# Reshaping a minibinder against a Fretibacterium nucleotidyltransferase domain

A lone tryptophan, the only one in the target sequence, sits on a loop in a site that mixes aromatic, aliphatic and charged side chains. The target is a nucleotidyltransferase domain-containing protein from Fretibacterium, possibly just one domain of it.

Target sequence: MKAQVLEQDAEHTLQEAFKRLPFLEPVVKDTLEAFVRRLREVEGENLLRVVLFGSMARGDSDEESDTDVFVLLREGELSEKRELIVNLAYDASYGAERYVLLSPFVETESDLKRLVKGFPRWNLEPVFEEIREDGIPLFEQGIFIKERI

Starting binder: MLNKREFLIHLFSKHLKRYIRFFIKKFPDNPSIKEELKTFLKVDFEKLDKFEFLNVLEKFFLFISKKAKNDEDLKSFIIKFYKQFLKFLKQI

Predicted complex (target, then binder):
């Protein structure tokens, strides 16, 4: 019951985000839906944020553009999580012969907290400038370090 | 359609080039430094073997480390970033 309600809220949230993105091709929206659904199935409460950014979020994409997606997890061994999420992105990119190339950027909140602690005056992950400027949230839950992203 | 290895190489190349563009912004005003950094943007990583990847990556990070020699926070970031890329390379 609660899992179904949260799933329905996440789909409603995704559709609300797509209202801000009328320029996205339907196949891109379908691919993002599938990817977010799989992320939620696999990571559950560990999935904190999914953010579309880059040219697809700006509306200035072309035929060669990737679909840039930031994935924030609460915790986990980052290299293992990156491998898992890249596999999910690969499956979504080429599943059902859609040919939408997802380009995932994966971080954990625990590793970001360690990075911020070690480099307090530096935002040294260059993708975060792009996310702050262009990012459109597709999924959010929990609390994360917003002042740094 | 890319196979899994080609997909990973594509993602790696894209991530590295984002960092190269970031470093171009962070190292102001020497045209020869910017031109050297721009040559790394032109590398077609999809055509390199693993040994060639390692060589290009090491040249880039040695170059950037030399330019950051008086900035300990940036040197520490460069070392951590290099180690992260070496982990990506183990997958290919």
């Amino acid at each position: 019951m609660k899992a179904q309600v949260l799933e329905q809220d996440a789909e409603h949230t995704l559709q609300e985000a797509f209202k801000r993105l009328p320029f996205l091709e339907p196949v891109v929206k379908d691919t993002l839906e599938a990817f977010v659904r799989r992320l939620r199935e696999v990571e559950g409460e560990n999935l904190l944020r999914v953010v579309l950014f880059g040219s697809m979020a700006r509306g200035d994409s072309d035929e060669e553009s990737d679909t840039d997606v930031f994935v924030l997890l609460r915790e986990g061994e980052l290299s293992e999580k990156r491998e898992l999420i890249v596999n999910l992105a690969y499956d979504a990119s080429y599943g059902a012969e859609r040919y939408v190339l997802l380009s995932p950027f994966v971080e954990t909140e625990s590793d970001l907290k360690r990075l911020v602690k070690g480099f307090p005056r530096w935002n040294l992950e260059p993708v975060f400038e792009e996310i702050r400027e262009d990012g459109i949230p597709l999924f959010e839950q929990g609390i994360f370090i917003k002042e740094r992203i | 359609m890319l196979n899994k290895r080609e997909f990973l190489i594509h993602l790696f190349s894209k991530h590295l080039k984002r960092y190269i563009r970031f470093f171009i912004k962070k190292f102001p005003d020497n045209p020869s430094i910017k031109e050297e950094l721009k040559t790394f943007l032109k590398v077609d990583f999809e055509k390199l073997d693993k040994f060639e990847f390692l060589n290009v990556l090491e040249k880039f990070f040695l170059f950037i480390s030399k330019k950051a020699k008086n900035d300990e926070d940036l040197k520490s970031f460069i070392i951590k970033f290099y180690k992260q890329f070496l982990k990506f390379l183990k997958q290919i």

All structures and outcomes here are computed, so even a believable effect on binding remains an unmeasured prediction.

The 92-residue binder meets the target mainly through helix 1, with help from helix 4 and its N-terminal loop. Each mutant is made from the best design so far and compared with it. Changes always refer to binder residues.

## Leu8Phe and Arg18Lys

This mutant ranks about level with the starting design, which stays in place. On helix 1, Phe8 rests against target Val86, which leucine only grazed. Lys18 keeps arginine's salt bridge to target Glu130, loses the one to Asp68 and meets Phe105. The gains and losses may cancel.

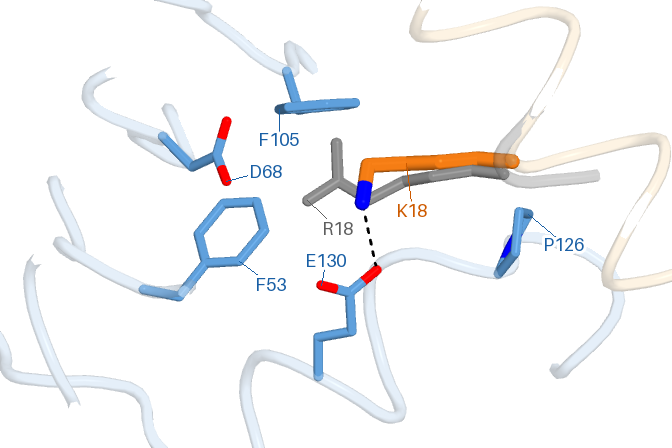
Arg18Lys is shown with the old side chain in gray, the new one in orange and target residues, including Asp68, Phe105 and Glu130, in blue. Each close-up shows one of several predicted models, with close polar atoms joined by dashes; only those that persist from model to model count as bonds in the text.

## Phe7Tyr and Leu11Glu

With these changes the modelled interface improves, and both are kept. On helix 1, Tyr7 retains phenylalanine's packing against target Val86, Tyr90 and Leu101, gives up Ala89 and adds a hydrogen bond to the Leu102 backbone. Glu11 trades leucine's packing on target Val86 and Pro104 for a hydrogen bond to Ser103, despite the like charge of nearby Asp66.

The binder also shifts. Polar groups along this target strand plausibly welcome hydrogen-bond partners, but neither change can take the credit alone.

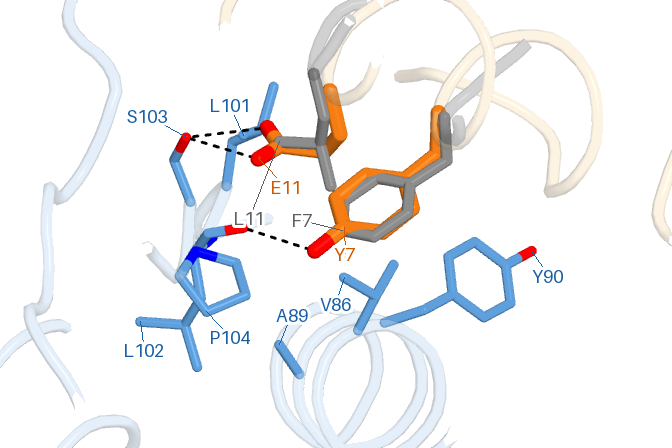
Phe7Tyr and Leu11Glu are shown with target Val86, Tyr90, Leu101, Leu102 and Ser103.

## Tyr7Glu and Leu74Ala

The pair scores far below the best design so far. The binder cannot be placed reliably, so its new contacts are unknown. Tyr7 lay on a largely hydrophobic patch, probably a poor home for a carboxylate, and Leu74 on helix 4 touched target Phe119.

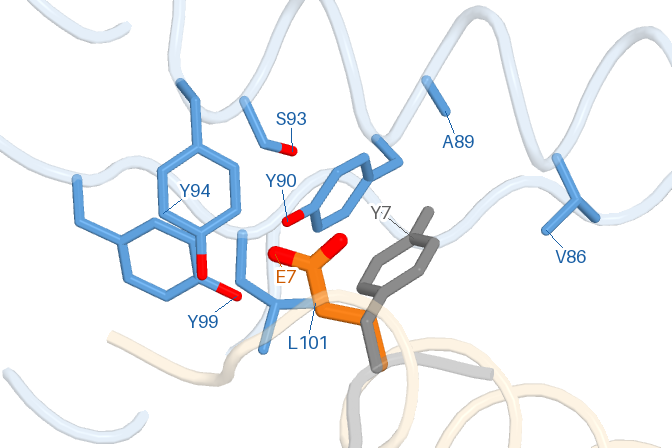
Tyr7Glu is laid onto the earlier design's pose, beside target Val86, Tyr90 and Leu101.

## Glu11Lys, Lys83Tyr and Gln84Asn

This mutant ranks much lower. Lys11 exchanges the hydrogen bond to target Ser103 for one to the Pro104 backbone, and the binder shifts. On helix 4, Tyr83 finds no stable partner where lysine made glancing contact, and Asn84 loses most of glutamine's packing on target Leu78, Ser79 and Arg82. Removing the like charge near target Asp66 is not enough to carry this combination.

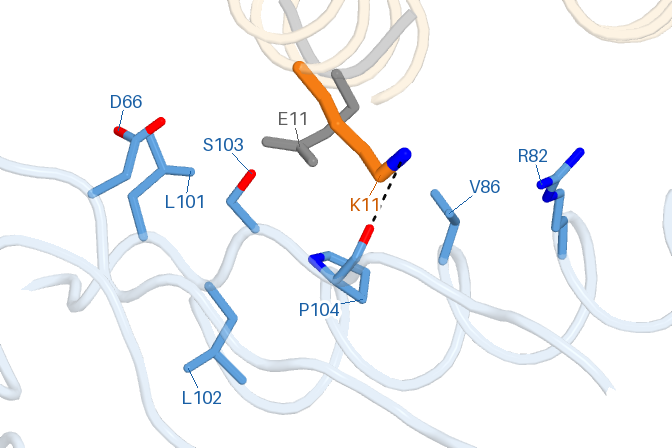
Glu11Lys is shown with target Asp66, Val86, Ser103 and Pro104.

## Met1Val and Phe77Arg

These changes score above the best design so far and are carried forward. Val1 lies against target Tyr94 and Tyr99, as methionine did. On helix 4, Phe77 touched target Leu115, whereas Arg77 reaches Phe119 and Arg121 and forms a salt bridge with Glu125. Arginine's length and charge may suit this mixed loop despite the positive neighbour, though its effect is not separated from valine's.

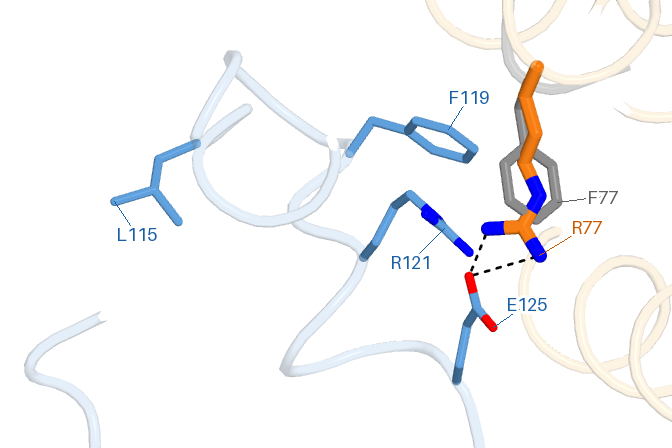
Phe77Arg is shown with target Leu115, Phe119, Arg121 and Glu125.

## Leu74Tyr and Arg77Gln

Here the modelled interface deteriorates. Tyr74 loses leucine's contact with target Phe119. Gln77 only brushes target Leu115, giving up arginine's packing and salt bridge. Together they appear to loosen the hold of helix 4 on the target loop.

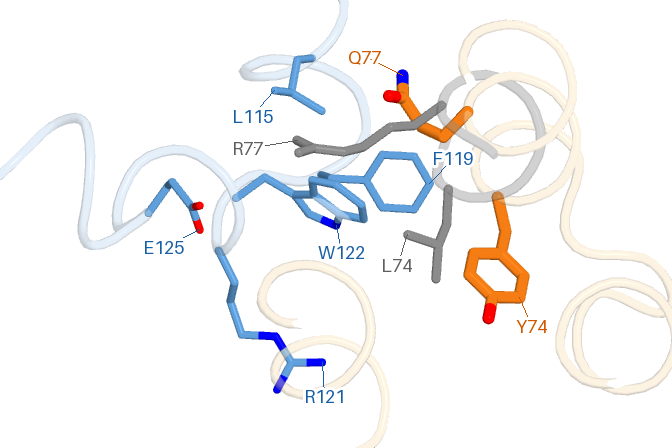
Arg77Gln and Leu74Tyr are shown with target Leu115, Phe119 and Glu125.

## Lys87Ala and Gln91His

The mutant ranks far lower. Near the end of helix 4, Lys87 lay against target Ser79 and formed a salt bridge with Glu83, and alanine hardly reaches either. His91 keeps glutamine's hydrogen bond to target Glu83 but loses the one to Asn87. This target helix seems to favor long polar partners.

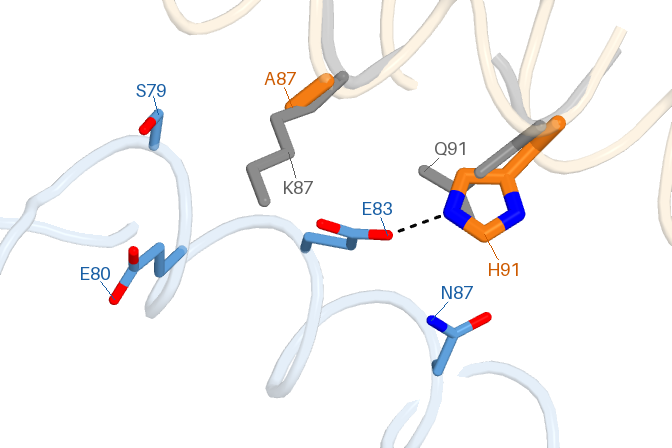
Lys87Ala and Gln91His are shown with target Ser79, Glu80, Glu83 and Asn87.

## Tyr7Asp, Phe22Tyr and Gln91Glu

This combination scores far below the best design so far, and no dependable binding arrangement emerges. Asp7 removes the ring from the hydrophobic patch, while Glu91 puts an acid where glutamine bonded to target Glu83. Either could be costly. The effect of adding a hydroxyl to Phe22, which lay against target Phe119 and Glu125, is unknown.

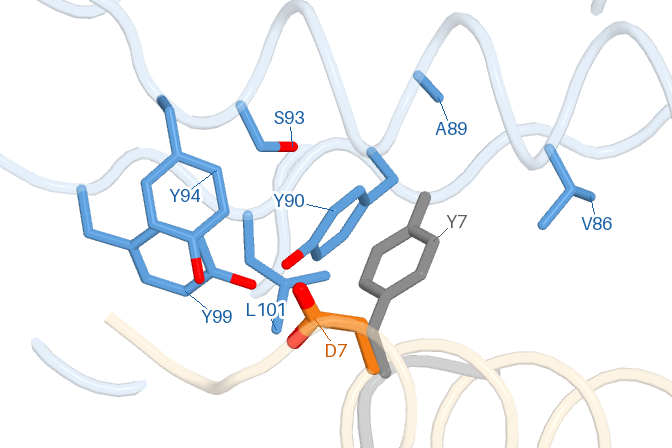
Tyr7Asp is laid onto the earlier design's pose, beside target Val86, Tyr90 and Leu101.

## His15Asp and Arg18Phe

The modelled interface deteriorates sharply with these helix 1 changes. Asp15 keeps histidine's contact with target Arg82 and adds a salt bridge. Phe18 still lies on target Phe105 and Val127 but cannot pair with Asp68, and binder Arg77 loses its bridge to target Glu125. The new charge pair apparently fails to make up for what is lost.

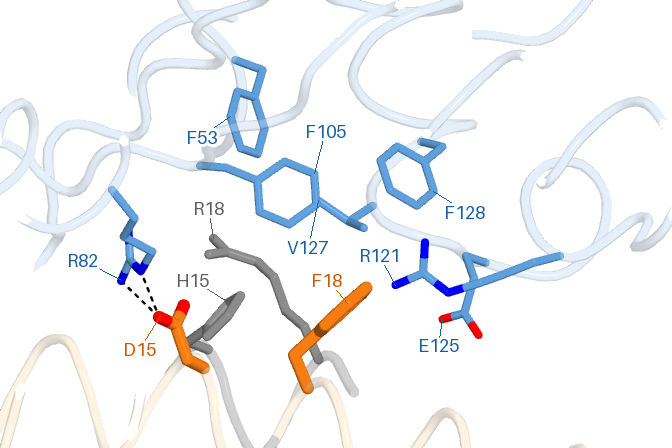
Arg18Phe and His15Asp are shown with target Arg82, Phe105 and Val127.

## Leu8Phe, Leu74Ala and Lys80Met

This mutant ranks lower. Phe8 sits more closely than leucine against target Val86 and Asn87, but Ala74 no longer reaches target Phe119. Met80 touches target Asp111 without lysine's salt bridge. Since Leu8Phe was earlier part of a neutral mutant, the helix 4 changes are the likelier cause.

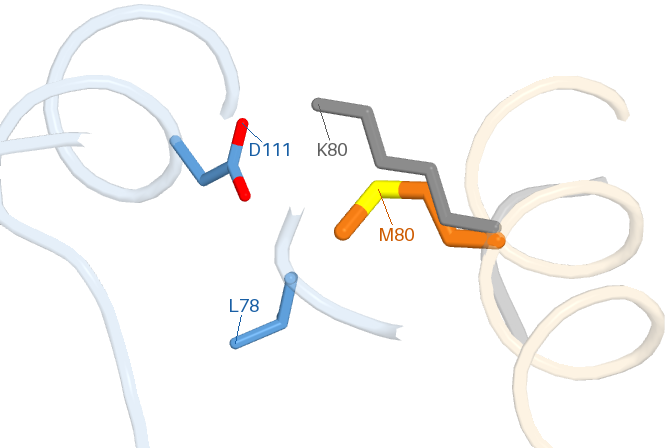
Lys80Met is shown with target Leu78 and Asp111.

## Tyr7Arg, Phe22Met and Asp73Gln

Together these score far below the best design so far. The binder docks differently: Arg7 holds none of tyrosine's contacts, Gln73 loses aspartate's contact with target Val116, and Met22 meets target Pro126 instead of Phe119 and Glu125. Losing the ring at position 7 may be what unseats helix 1.

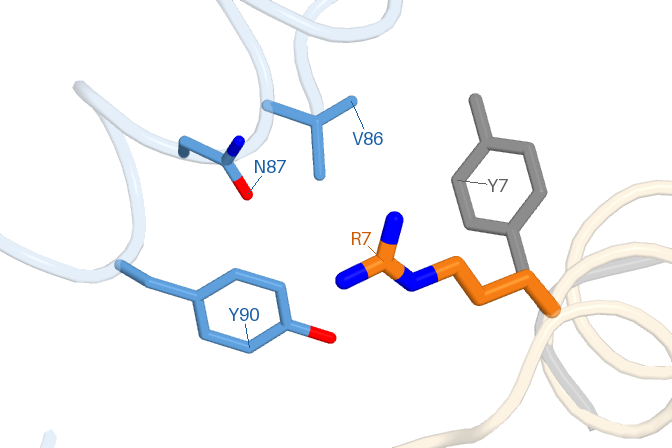
Tyr7Arg is shown with the old binder laid onto the new pose, beside target Val86, Asn87 and Tyr90.

## Asn3Thr, Lys25Trp and Lys80Glu

This mutant ranks higher and becomes the best design so far. On helix 1, Lys25 touched target Pro126 and paired with Glu129. Trp25 instead spreads across the target loop, meeting Phe119, Arg121, Trp122, Leu124, Glu125 and Pro126. Binder Glu80 gives up the bridge to target Asp111 for packing on Leu78 and a hydrogen bond to the Ser79 backbone, although target Glu77 is close. Thr3, like asparagine, makes little contact.

The broad indole ring is an appealing explanation, but it is not tested alone. Binder Arg77 loses its bridge to target Glu125 here, so that pairing seems dispensable.

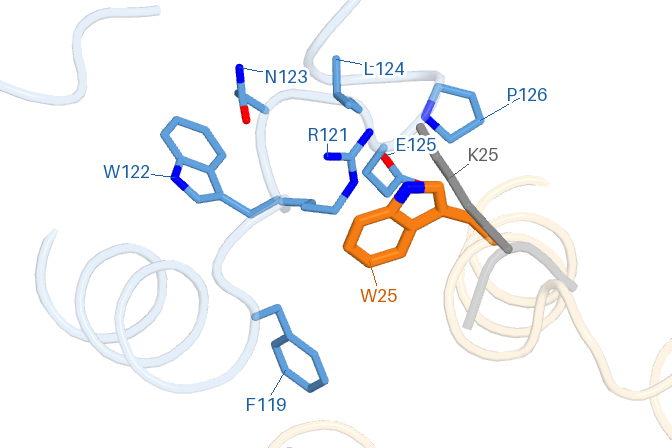
Lys25Trp is shown with target Phe119, Arg121, Trp122, Leu124, Glu125 and Pro126.

## Gln84Asp, Lys87Tyr and Gln91Met

With these helix 4 changes, the modelled interface deteriorates. Asp84 hydrogen-bonds to target Ser79, which glutamine simply rested against. Tyr87 swaps the salt bridge with target Glu83 for a hydrogen bond to target Glu80. Met91 gains contact with target Val86 but loses the bond to Asn87. As with Lys87Ala and Gln91His, the lost polar pairings may be responsible.

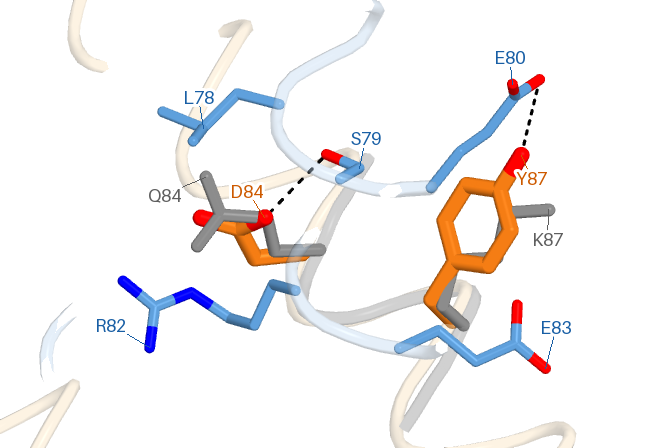
Lys87Tyr and Gln84Asp are shown with target Ser79, Glu80 and Glu83.

## Lys26Gly and Glu80Asn

The pair scores below the best design so far. Asn80 keeps glutamate's contacts and replaces the repulsion from target Glu77 with a hydrogen bond, which looks helpful. However, Gly26 loses most of lysine's packing on target Phe119, and binder Trp25 slips off target Phe119 and Trp122. Glycine may also destabilize this end of helix 1.

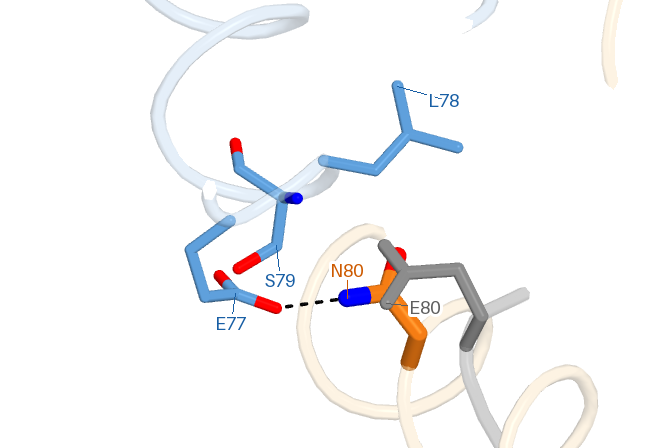
Glu80Asn is shown with target Glu77, Leu78 and Ser79.

## His15Met and Glu36Thr

This mutant ranks lower. Met15 rests on target Arg82 as histidine did, and position 36 on helix 2 has no lasting target contact in either form. Binder Trp25 and Arg77 both lose contact with target Phe119, but the contacts at the changed positions do not explain the result.

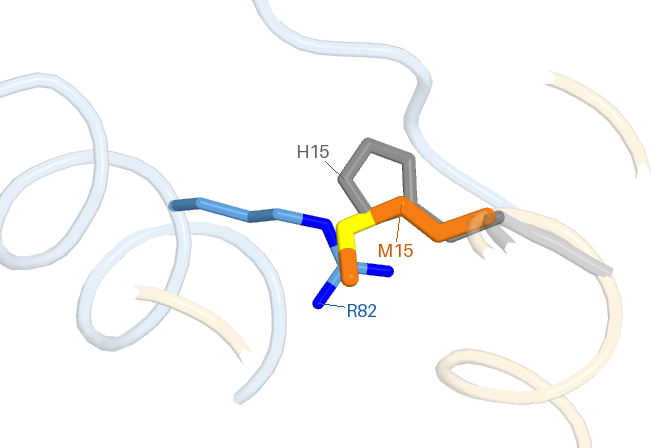
His15Met is shown with target Arg82.

## Lys14Arg and Phe22His

The ranking is essentially unchanged, and neither change is kept. Arg14 preserves lysine's salt bridges to target Asp66 and Asp68 and its hydrogen bond to Ser103. His22 trades phenylalanine's packing on target Leu115 and Phe119 for hydrogen bonds with Trp122 and Glu125. Keeping a positive charge at 14 and a ring at 22 may be why the pair is tolerated.

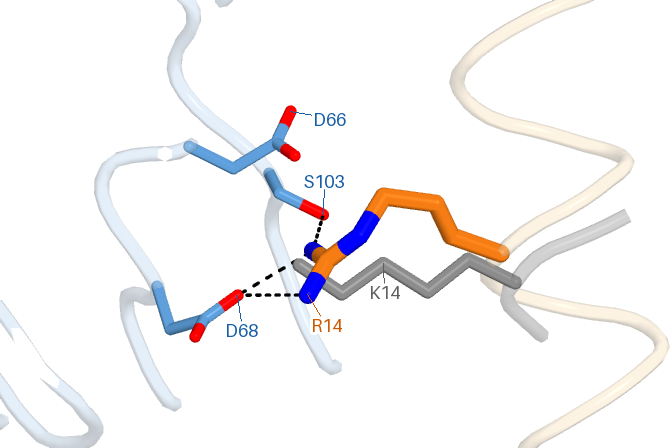
Lys14Arg is shown with target Asp66, Asp68 and Ser103.

## Tyr7Lys, Asp73Ala and Leu74Gly

The modelled interface deteriorates greatly. Lys7 touches target Tyr90 and Tyr99 but loses tyrosine's contacts with Val86, Leu101 and the Leu102 backbone. Ala73 and Gly74 both lose target Phe119, and the binder's N-terminal loop releases target Tyr94 and Tyr99. Both ends of the interface appear to suffer.

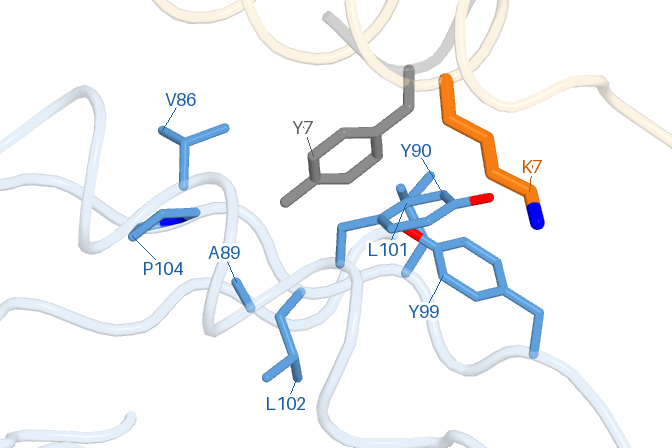
Tyr7Lys is shown with target Val86, Tyr90, Tyr99, Leu101 and Leu102.

## Tyr7Val and His15Trp

This mutant scores far below the best design so far, with no trustworthy placement on the target. Valine is hydrophobic but lacks tyrosine's reach and hydroxyl, and tryptophan may be too bulky where histidine met target Arg82. Without new contacts to inspect, both explanations are tentative.

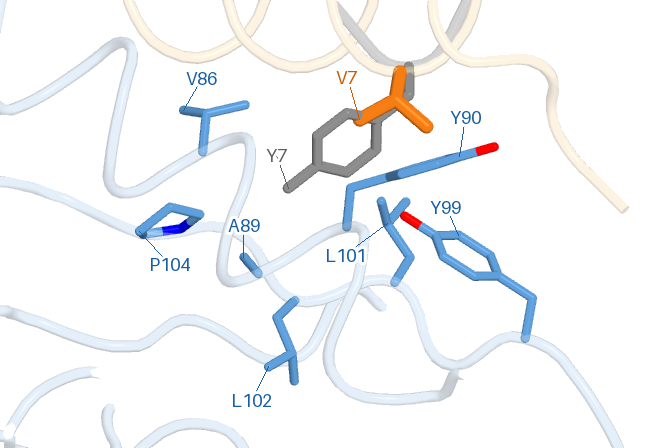
Tyr7Val is shown with target Val86, Tyr90, Leu101 and Leu102.

## The final design

The best design overall carries Met1Val, Asn3Thr, Phe7Tyr, Leu11Glu, Lys25Trp, Phe77Arg and Lys80Glu. It ranks far higher than the start, and its interface is predicted with confidence.

Final sequence: VLTKREYLIHEFSKHLKRYIRFFIWKFPDNPSIKEELKTFLKVDFEKLDKFEFLNVLEKFFLFISKKAKNDEDLKSRIIEFYKQFLKFLKQI

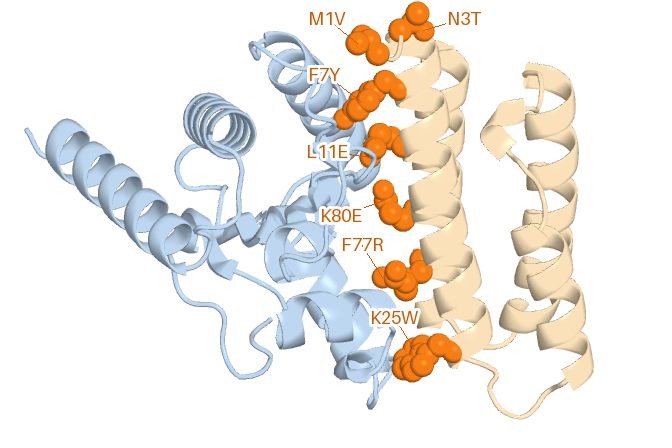
The final complex is shown with the target in pale blue, the binder in pale orange and the side chains that differ from the start as orange spheres.

## What this target wants from a binder

On helix 1, the predictions favor tyrosine at position 7, covering target Val86, Tyr90 and Leu101 and bonding to the Leu102 backbone, together with glutamate at 11 for target Ser103. They favor positive side chains at 14 and 18, facing target Asp66 and Asp68, and keeping histidine at 15 beside target Arg82.

At the target loop around Phe119 and Trp122, they favor broad packing: a ring at binder position 22, tryptophan at 25, and side chains that reach the loop at 26, 73, 74 and 77. Further along helix 4, they favor Lys87 and Gln91 as partners for target Glu83 and Asn87.

Above all, the predictions argue against charged or small residues at position 7, since every mutant carrying one ranks far lower, though always alongside other changes. They also discourage trimming side chains around target Phe119 and removing the positive charge at binder position 18 or 87, even when a new hydrogen bond or salt bridge appears in exchange.